# Reading a nanobody interface on a MoaD family protein, one change at a time

The target is a bacterial MoaD family protein, part of a group of small proteins best known for carrying sulfur in molybdenum cofactor synthesis. The binder is a nanobody, a single antibody domain that reaches its target through three loops, CDR1, CDR2 and CDR3. Both chains are numbered sequentially from their first residue, so the nanobody numbers do not follow an antibody scheme.

Target sequence: MTVKYFGDIRPLVGGRKAEEWRQPEPEVRSLLKALGKRHPALENRLWEGDQLSSTMIILVNGRSIDFLNGIKTSLQPDDLVDVFPVEAGG

Starting nanobody sequence: DVQLVESGGGLVQAGGSLRVSCAASGRTGGILLMGWFRQAPGKEREFVAAILWILGSTYYADSVKGRFTISRDSAKNTVYLQMNSLKPEDTAVYYCAASETFFEERVGSAGLYNYWGQGTQVTVSS

Predicted structure:
């Protein structure tokens, strides 16, 4: 699957705009946990305790997970996952 | 269910400026992308500009770069298109559009957009 990073997330992943993720992840939660392990600077931005931080927006195939199953949204090997920050004021 | 309402169209002389607005109402919380398309008589609807709501990133058709500016007011769920240095070729019906889907390479494709306004006429006289 392809993971894309936007805005002020990019410095937290070494400046990457995109990353090919070759390991199978069944759900968004497992993917995000794996991304935090690979990119330690991203970890604290992703999580507020055991919940996805309200400062993060995650799209799967162009749609916000808020309109799917949240962090339990199922993933397929060819999915596109976008990782956005929530910008202040908007 | 999202409704889009354009305003601010009219008649303007070439070289002049005009600002059109689009207010979104209803279940707007899922909107990721808002933008403008235009259609002149006998032509296909063409992309003008778009703004990615959550980051404020802007996208423009080449024909309007440097002349048009898209902006947003998040508190009013409203986008604006400031059109400067207008030409007779800019004469068209301008449609507001919105999408709950975002693919950066497809922001100029009308097929990406789920919701459409009724349009506002912009007429540029020479």
């Amino acid at each position: 699957m392809t993971v894309k990073y936007f805005g002020d997330i990019r410095p937290l992943v070494g400046g990457r705009k995109a990353e090919e993720w070759r390991q199978p992840e069944p759900e968004v939660r497992s993917l995000l946990k794996a991304l935090g392990k690979r990119h330690p600077a991203l970890e604290n931005r992703l999580w507020e305790g055991d919940q996805l931080s309200s400062t993060m927006i995650i799209l799967v195939n162009g749609r916000s997970i808020d309109f799917l199953n949240g962090i339990k949204t199922s993933l397929q090997p060819d999915d596109l996952v976008d990782v956005f920050p929530v910008e202040a004021g908007g | 269910d999202v409704q889009l309402v354009e305003s601010g169209g009219g008649l303007v002389q070439a070289g002049g400026s005009l600002r059109v607005s689009c207010a979104a109402s209803g279940r707007t919380g899922g909107i990721l992308l808002m933008g403008w398309f235009r259609q002149a008589p006998g032509k296909e609807r063409e992309f003008v500009a778009a703004i990615l709501w959550i980051l404020g990133s802007t996208y423009y058709a080449d024909s309007v770069k440097g002349r048009f500016t898209i902006s947003r007011d998040s508190a009013k769920n409203t986008v604006y298109l400031q059109m400067n240095s207008l030409k007779p070729e800019d004469t068209a019906v301008y449609y507001c559009a919105a999408s709950e889907t975002f693919f950066e390479e497809r922001v100029g494709s009308a097929g990406l957009y789920n919701y459409w306004g009724q349009g506002t006429q912009v007429t540029v006289s020479s």

Structures and binding outcomes here are all computed estimates based on predicted interfaces; nothing has been measured in a laboratory.

In the starting model, the nanobody sits on a largely greasy face of the target. CDR3 does much of the work. Its Phe102 lies against target residues Phe6, Leu59 and Phe84, and its backbone hydrogen-bonds with the backbone of target Gly62. Next to it, Phe103 meets target Asn61, Gly62 and Leu80, while Thr101 rests on Gly62. From CDR2, Leu52, Ile54 and Leu55 gather around target Phe84, with Leu55 also reaching Phe6, Pro85 and Glu87, and Ile54 reaching Ile57. CDR1 adds Leu32, which touches target Leu59.

Each design below is compared with the parent sequence, meaning the best design so far.

## 1. p.Leu55Val/p.Glu100Asp

Q: What happens when CDR2 Leu55 becomes valine and CDR3 Glu100 becomes aspartate, each a slightly shorter relative of the original?

A: The predicted effect is negative, so the parent sequence stays as it is. Leu55 touches target Phe6, Phe84, Pro85 and Glu87, whereas Val55 keeps only Phe84. Position 100 has just a marginal contact with target Gly62 and Arg63 before and after. The smaller valine probably covers less of the greasy surface, though the paired changes cannot be separated.

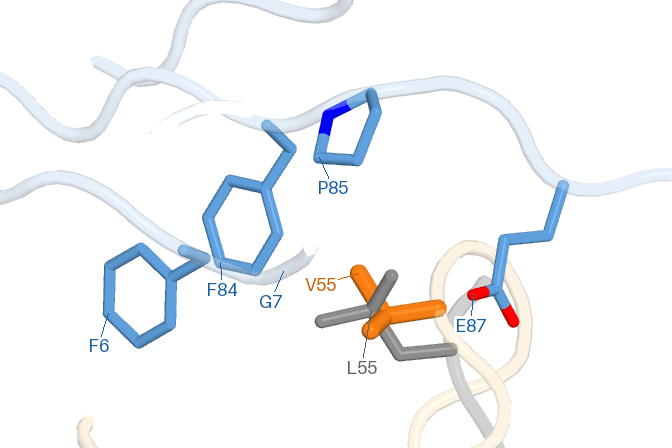
Close-up of p.Leu55Val, with the old side chain gray, the new one orange and target residues, including Phe6, Phe84, Pro85 and Glu87, blue. In every panel, a dashed line is a polar contact in that particular model; the discussion ignores those that don't recur across predictions.

## 2. p.Leu55Gly/p.Glu100Phe

Q: What if Leu55 loses its side chain altogether, as glycine, while Glu100 becomes a large aromatic phenylalanine?

A: This design is predicted to weaken binding, and neither change is kept. Gly55 has no lasting contact with the target, and Phe100 gains nothing over the faint contact Glu100 had with target Gly62 and Arg63. A new salt bridge between binder Glu104 and target Lys4 does not make up the difference. Losing a hydrophobic side chain at 55 is a likely contributor, but Phe100 may share the blame.

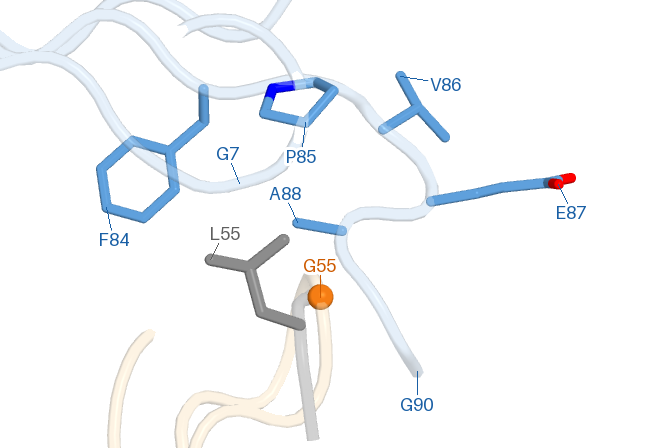
Close-up of p.Leu55Gly near target residues Phe84, Pro85 and Glu87.

## 3. p.Gly30Val

Q: CDR1 Gly30 sits at the edge of the interface. How does the design respond when it becomes valine?

A: Binding is predicted to hold about level, and the parent sequence is retained. Gly30 only grazes target Phe67, while Val30 rests firmly against it. A greasy side chain beside an aromatic ring is sensible chemistry, yet the extra contact brings no clear predicted gain.

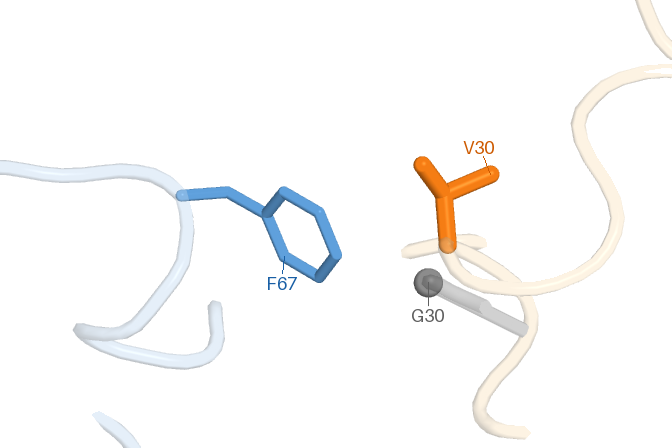
Close-up of p.Gly30Val beside target Phe67.

## 4. p.Phe102Leu

Q: Phe102 is at the center of the CDR3 contact. Can leucine, also hydrophobic but not aromatic, take its place?

A: The swap is predicted to weaken binding, so Phe102 remains. Leu102 still touches target Leu59 and Phe84 and keeps the backbone hydrogen bond with Gly62, but it loses Phe6. As this is the only change, the loss belongs to position 102, and leucine's smaller, non-aromatic side chain is a reasonable explanation.

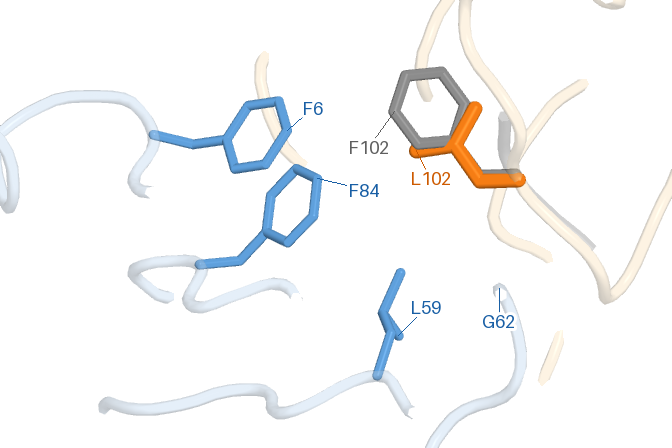
Close-up of p.Phe102Leu among target residues Phe6, Leu59, Gly62 and Phe84.

## 5. p.Gly30Trp/p.Phe102Gln

Q: What follows from placing a bulky tryptophan at position 30 and a polar glutamine at position 102 together?

A: A large negative effect is predicted, and both changes are dropped. The model cannot place either new residue reliably, so their contacts can't be compared with the faint touch of Gly30 on target Phe67 or the broad contact of Phe102. Polar glutamine is probably a poor match for the greasy surroundings of Phe102, but Trp30 could also contribute.

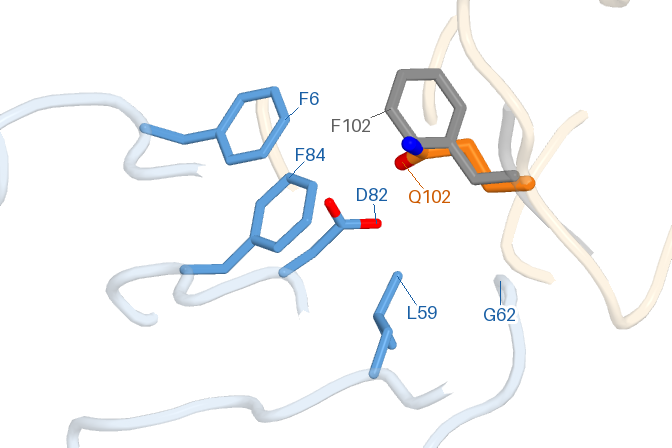
Close-up of p.Phe102Gln with target residues Phe6, Leu59, Gly62, Asp82 and Phe84.

## 6. p.Leu32Phe

Q: CDR1 Leu32 touches target Leu59. What does a larger, aromatic phenylalanine do there?

A: Binding is predicted to weaken, and Leu32 stays in the parent sequence. On paper the contacts improve: Phe32 touches target Ile57 as well as Leu59, and binder Glu104 forms a salt bridge with target Lys4. The contact list therefore does not explain the result. Phenylalanine's extra size may simply suit this spot less well.

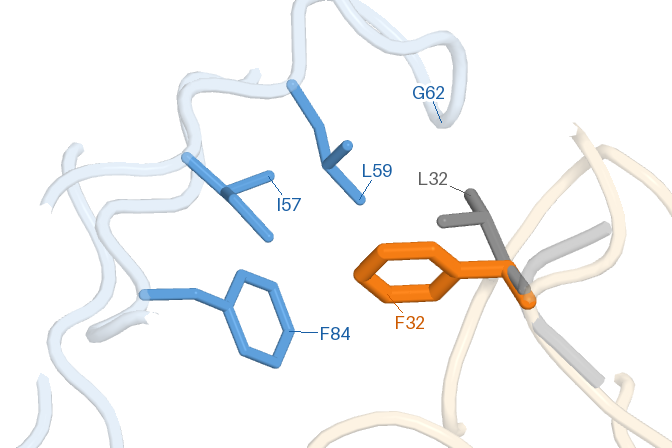
Close-up of p.Leu32Phe near target residues Ile57, Leu59, Gly62 and Phe84.

## 7. p.Glu100Asp/p.Thr101Val

Q: Two neighbors in CDR3 change together: Glu100 to aspartate, which keeps the negative charge, and Thr101 to valine, which gives up a polar group. What is the result?

A: No real change in binding is predicted, and the parent sequence carries on. Asp100 now forms a salt bridge with target Arg63, where Glu100 made only slight contact. Val101 touches Arg63 as well as Gly62, the one residue Thr101 met. These apparent gains do not translate into a better prediction, and the contacts don't show why.

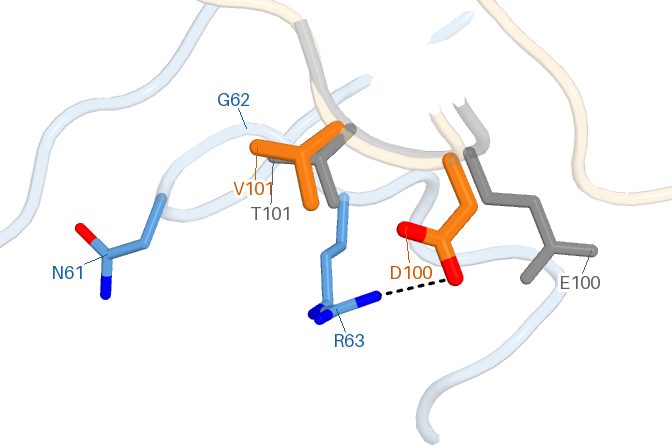
Close-up of p.Thr101Val and p.Glu100Asp with target residues Asn61, Gly62 and Arg63.

## 8. p.Gly30Pro

Q: Position 30 again, now with proline in place of glycine. How does this design compare?

A: It is predicted to strengthen binding, and Pro30 enters the parent sequence. The slight contact between Gly30 and target Phe67 becomes a settled one with Pro30. Valine makes the same listed contact without a clear gain, so touching Phe67 is not the whole story. Proline's greater rigidity might help hold the loop in place, but that is an inference.

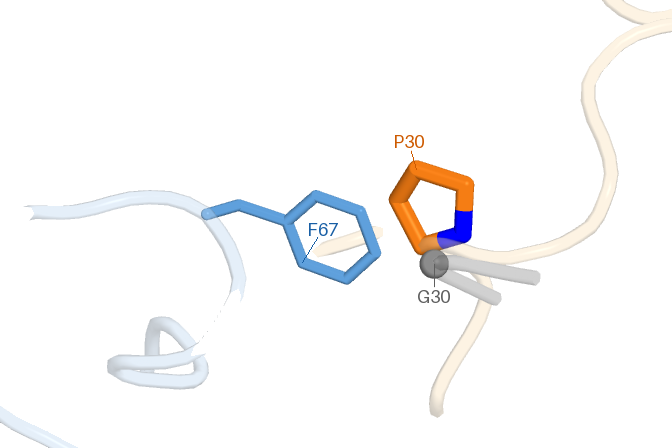
Close-up of p.Gly30Pro beside target Phe67.

## 9. p.Pro30Gly/p.Phe102Trp

Q: What if position 30 returns to glycine while Phe102 becomes tryptophan, a larger aromatic?

A: The predicted effect is strongly negative, leaving the parent sequence with Pro30 and Phe102. Gly30 falls back to a light touch on target Phe67. Trp102, however, keeps every contact listed for Phe102: Phe6, Leu59, Phe84 and the backbone hydrogen bond with Gly62. The contacts alone don't account for so large a loss; tryptophan's added bulk may be hard to accommodate.

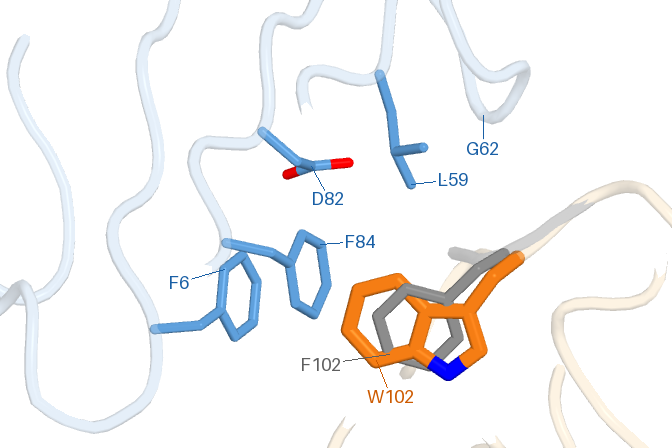
Close-up of p.Phe102Trp with target residues Phe6, Leu59, Gly62, Asp82 and Phe84.

## 10. p.Trp53Tyr/p.Thr101Gln

Q: CDR2 Trp53 has no steady contact with the target, while CDR3 Thr101 rests on Gly62. What happens when they become tyrosine and glutamine?

A: This pair is predicted to strengthen binding, and both changes are carried forward. Tyr53 still makes no steady contact. The Gln101 side chain hydrogen-bonds to the backbone of target Asn61 and touches Arg63 as well as Gly62. Elsewhere, the backbone of binder Ile54 gains a hydrogen bond with that of target Glu87. Glutamine's longer polar side chain offers a plausible reason, although the pair was not split.

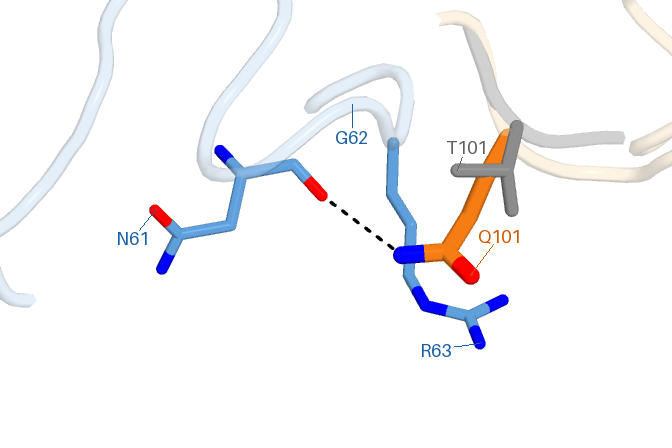
Close-up of p.Thr101Gln with target residues Asn61, Gly62 and Arg63.

## 11. p.Tyr53Glu/p.Phe103Ile

Q: How does the design fare when Tyr53 becomes a charged glutamate and CDR3 Phe103 becomes the smaller isoleucine?

A: Predicted binding is essentially unchanged, and neither change is adopted. That is surprising from the contacts. Phe103 touches target Asn61, Gly62 and Leu80, while Ile103 has no steady contact, and the backbone hydrogen bond between Ile54 and Glu87 disappears. Position 53 remains clear of the target. The contacts do not explain the level result, and one change could be masking the other.

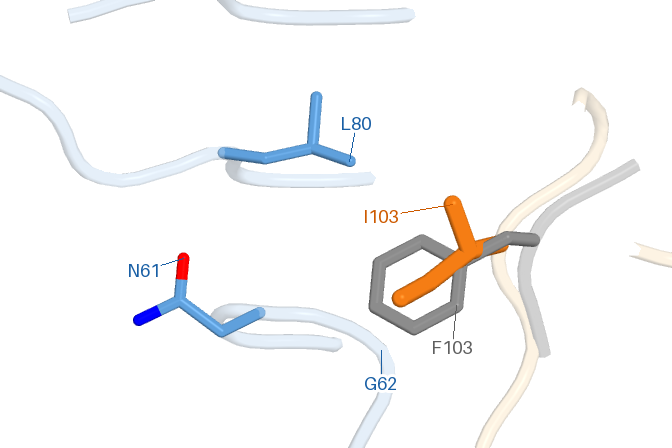
Close-up of p.Phe103Ile with target residues Asn61, Gly62 and Leu80.

## 12. p.Glu100Leu/p.Gln101Thr

Q: In the current parent sequence, Glu100 forms a salt bridge with target Arg63. What if it becomes leucine while Gln101 returns to threonine?

A: The combination is predicted to weaken binding, so Glu100 and Gln101 both stay. Leu100 has no charge to pair with Arg63 and is left with a marginal contact there and at Gly62. Thr101 keeps Gly62 but loses Arg63 and the hydrogen bond to the Asn61 backbone. Fewer polar interactions probably explain the drop, with the two shares unknown.

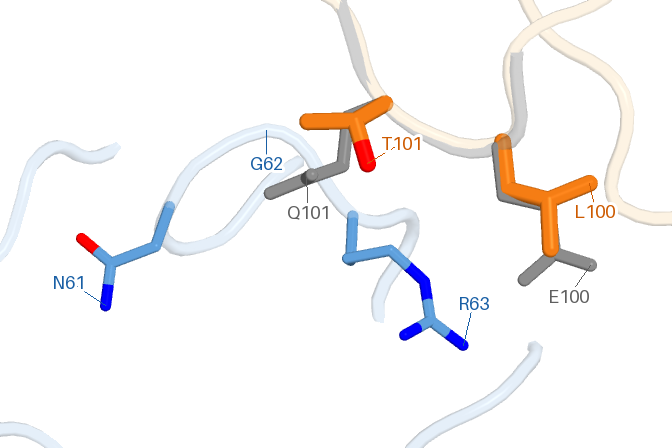
Close-up of p.Gln101Thr and p.Glu100Leu with target residues Asn61, Gly62 and Arg63.

## 13. p.Leu55Glu

Q: What does a negative charge do at position 55, where leucine touches target Phe84 and Pro85?

A: Its predicted effect is negative, and Leu55 is kept. Glu55 still touches both Phe84 and Pro85, and binder Glu104 gains a salt bridge with target Lys4, but the Gln101 hydrogen bond to the Asn61 backbone is lost. A charged side chain is likely a poor partner for two hydrophobic residues, even when it remains close to them.

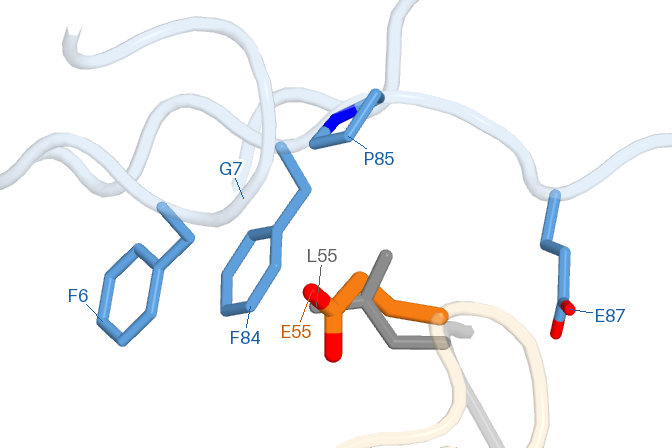
Close-up of p.Leu55Glu with target residues Phe6, Gly7, Phe84, Pro85 and Glu87.

## 14. p.Leu52Arg

Q: CDR2 Leu52 meets target Phe84. Can a long, positively charged arginine stand in for it?

A: A large loss of binding is predicted, and the parent sequence keeps Leu52. The model offers no dependable placement for Arg52, so no new contacts can be read. Since nothing else changes, the loss traces to this position, where a charged group probably fits badly among greasy neighbors.

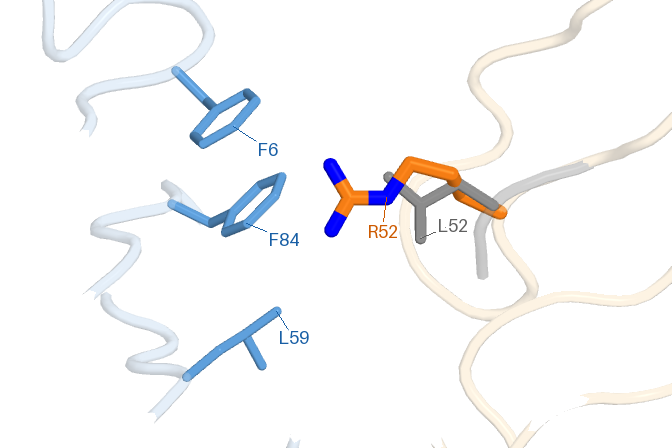
Close-up of p.Leu52Arg laid onto the earlier design's pose, with target residues Phe6, Leu59 and Phe84.

## 15. p.Gly29Phe

Q: CDR1 Gly29 lightly touches target Phe67. What does a phenylalanine do at this position?

A: It is predicted to weaken binding greatly, and Gly29 remains. Phe29 does make a fuller contact with Phe67, but the backbone hydrogen bond between binder Ile54 and target Glu87 is lost. Swapping the smallest residue for a bulky one may disturb the fit beyond its immediate surroundings.

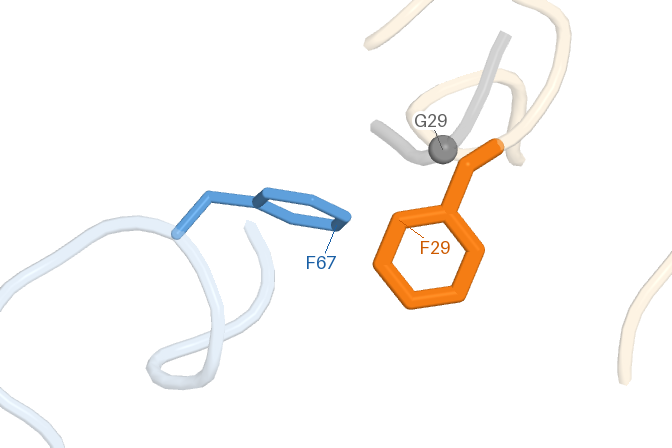
Close-up of p.Gly29Phe beside target Phe67.

## 16. p.Phe102Asp/p.Phe103Tyr

Q: Both CDR3 phenylalanines change at once, Phe102 to a charged aspartate and Phe103 to tyrosine, which adds a hydroxyl group. How does the design respond?

A: Predicted binding falls sharply, so both phenylalanines are retained. Neither Asp102 nor Tyr103 has a trustworthy position in the model, leaving the fate of the original contacts unclear. Aspartate's charge is probably ill suited to the hydrophobic site around Phe102, but the role of Tyr103 cannot be isolated.

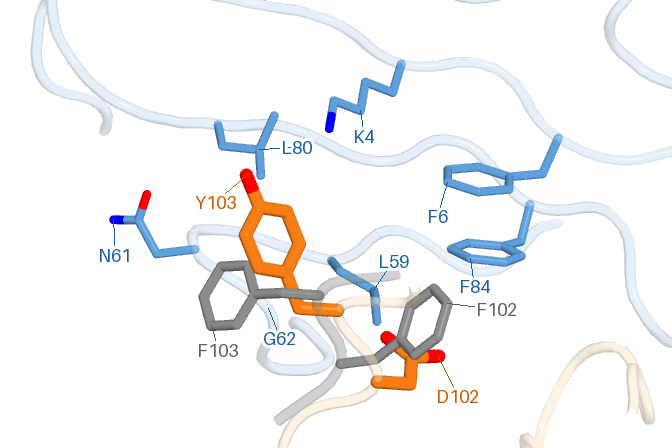
Close-up of p.Phe102Asp and p.Phe103Tyr laid onto the earlier design's pose, with target residues including Phe6, Leu59, Asn61, Gly62 and Leu80.

## 17. p.Ile54Pro/p.Phe102Ile

Q: What if CDR2 Ile54 becomes proline and Phe102 becomes isoleucine, so that both sites stay hydrophobic but change shape?

A: The predicted effect is negative and large; the parent sequence keeps both original residues. Pro54 retains target Ile57, Phe84 and the backbone hydrogen bond with Glu87, but loses Leu59. Ile102 keeps Leu59 and the Gly62 backbone bond while losing Phe6 and Phe84. Reduced hydrophobic contact is a likely cause, with no way to divide it between the two.

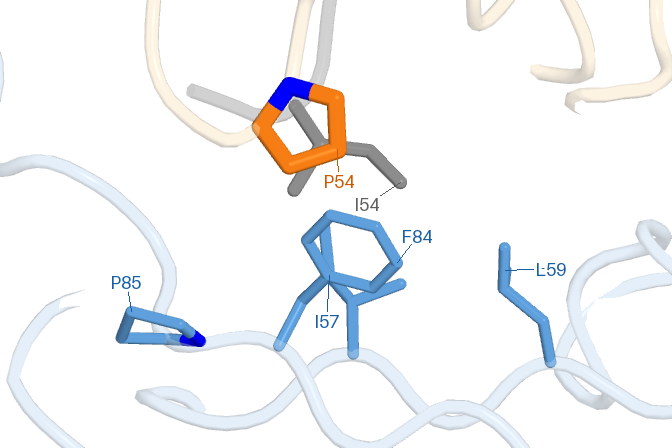
Close-up of p.Ile54Pro with target residues Ile57, Leu59, Phe84 and Pro85.

## 18. p.Asn114Asp

Q: Asn114 lies in CDR3 but away from the target. Does giving it a negative charge, as aspartate, matter?

A: Hardly at all: predicted binding is about the same, and Asn114 stays. Neither residue has a steady contact with the target, which fits the flat result.

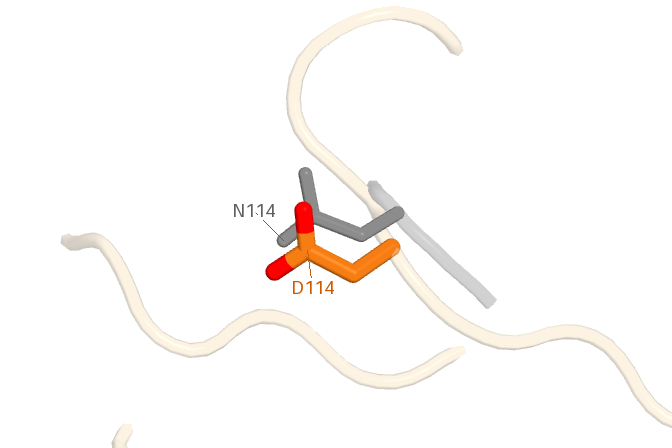
Close-up of p.Asn114Asp, with no target residue close enough to be drawn.

## The final design

The best design overall is the one carrying p.Gly30Pro/p.Trp53Tyr/p.Thr101Gln. It is predicted to bind better than the starting design, and its modelled interface is moderately confident.

Final nanobody sequence: DVQLVESGGGLVQAGGSLRVSCAASGRTGPILLMGWFRQAPGKEREFVAAILYILGSTYYADSVKGRFTISRDSAKNTVYLQMNSLKPEDTAVYYCAASEQFFEERVGSAGLYNYWGQGTQVTVSS

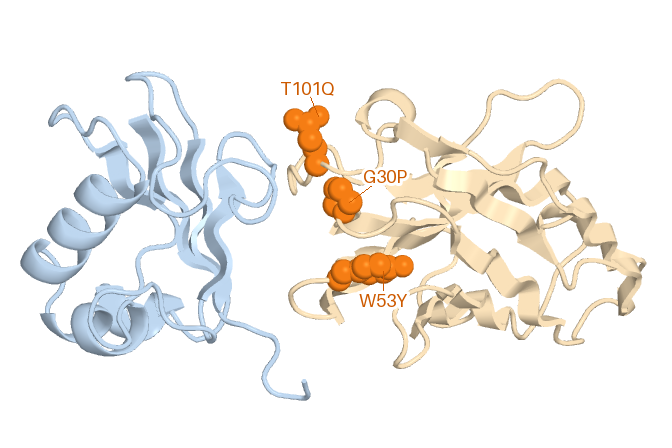
The whole final complex, with the target pale blue, the binder pale orange and the side chains that differ from the start shown as orange spheres.

## What this target wants from a binder

The predictions favor a hydrophobic core ringed by a few polar contacts. At its center is binder position 102, where phenylalanine meets target Phe6, Leu59 and Phe84. Leucine alone is predicted to be worse, and designs with glutamine, tryptophan, aspartate or isoleucine fare far worse, though each of those carries a second change.

Around it, leucine is favored at 32, 52 and 55. Phenylalanine at 32 and glutamate at 55 are each predicted to cost binding, and arginine at 52 costs much more. Valine and glycine at 55 also appear only in weaker designs, again with a partner change. Isoleucine at 54 looks worth keeping, but proline was tried there only alongside a change at 102.

At the rim, proline is favored at 30 beside target Phe67, while valine is neutral. Position 29 should stay small, since phenylalanine is predicted to be very damaging. Near target Asn61 and Arg63, the best design pairs Glu100 with Gln101. That supports an acidic side chain followed by a polar one that can hydrogen-bond, but neither contribution has been isolated.

Position 103 is less certain: isoleucine is tolerated in one pair, and tyrosine appears in a much weaker one. Positions 53 and 114 lie off the interface and offer little direct leverage. Above all, the predictions advise against putting charge into the greasy center, and against assuming that more contacts mean better binding.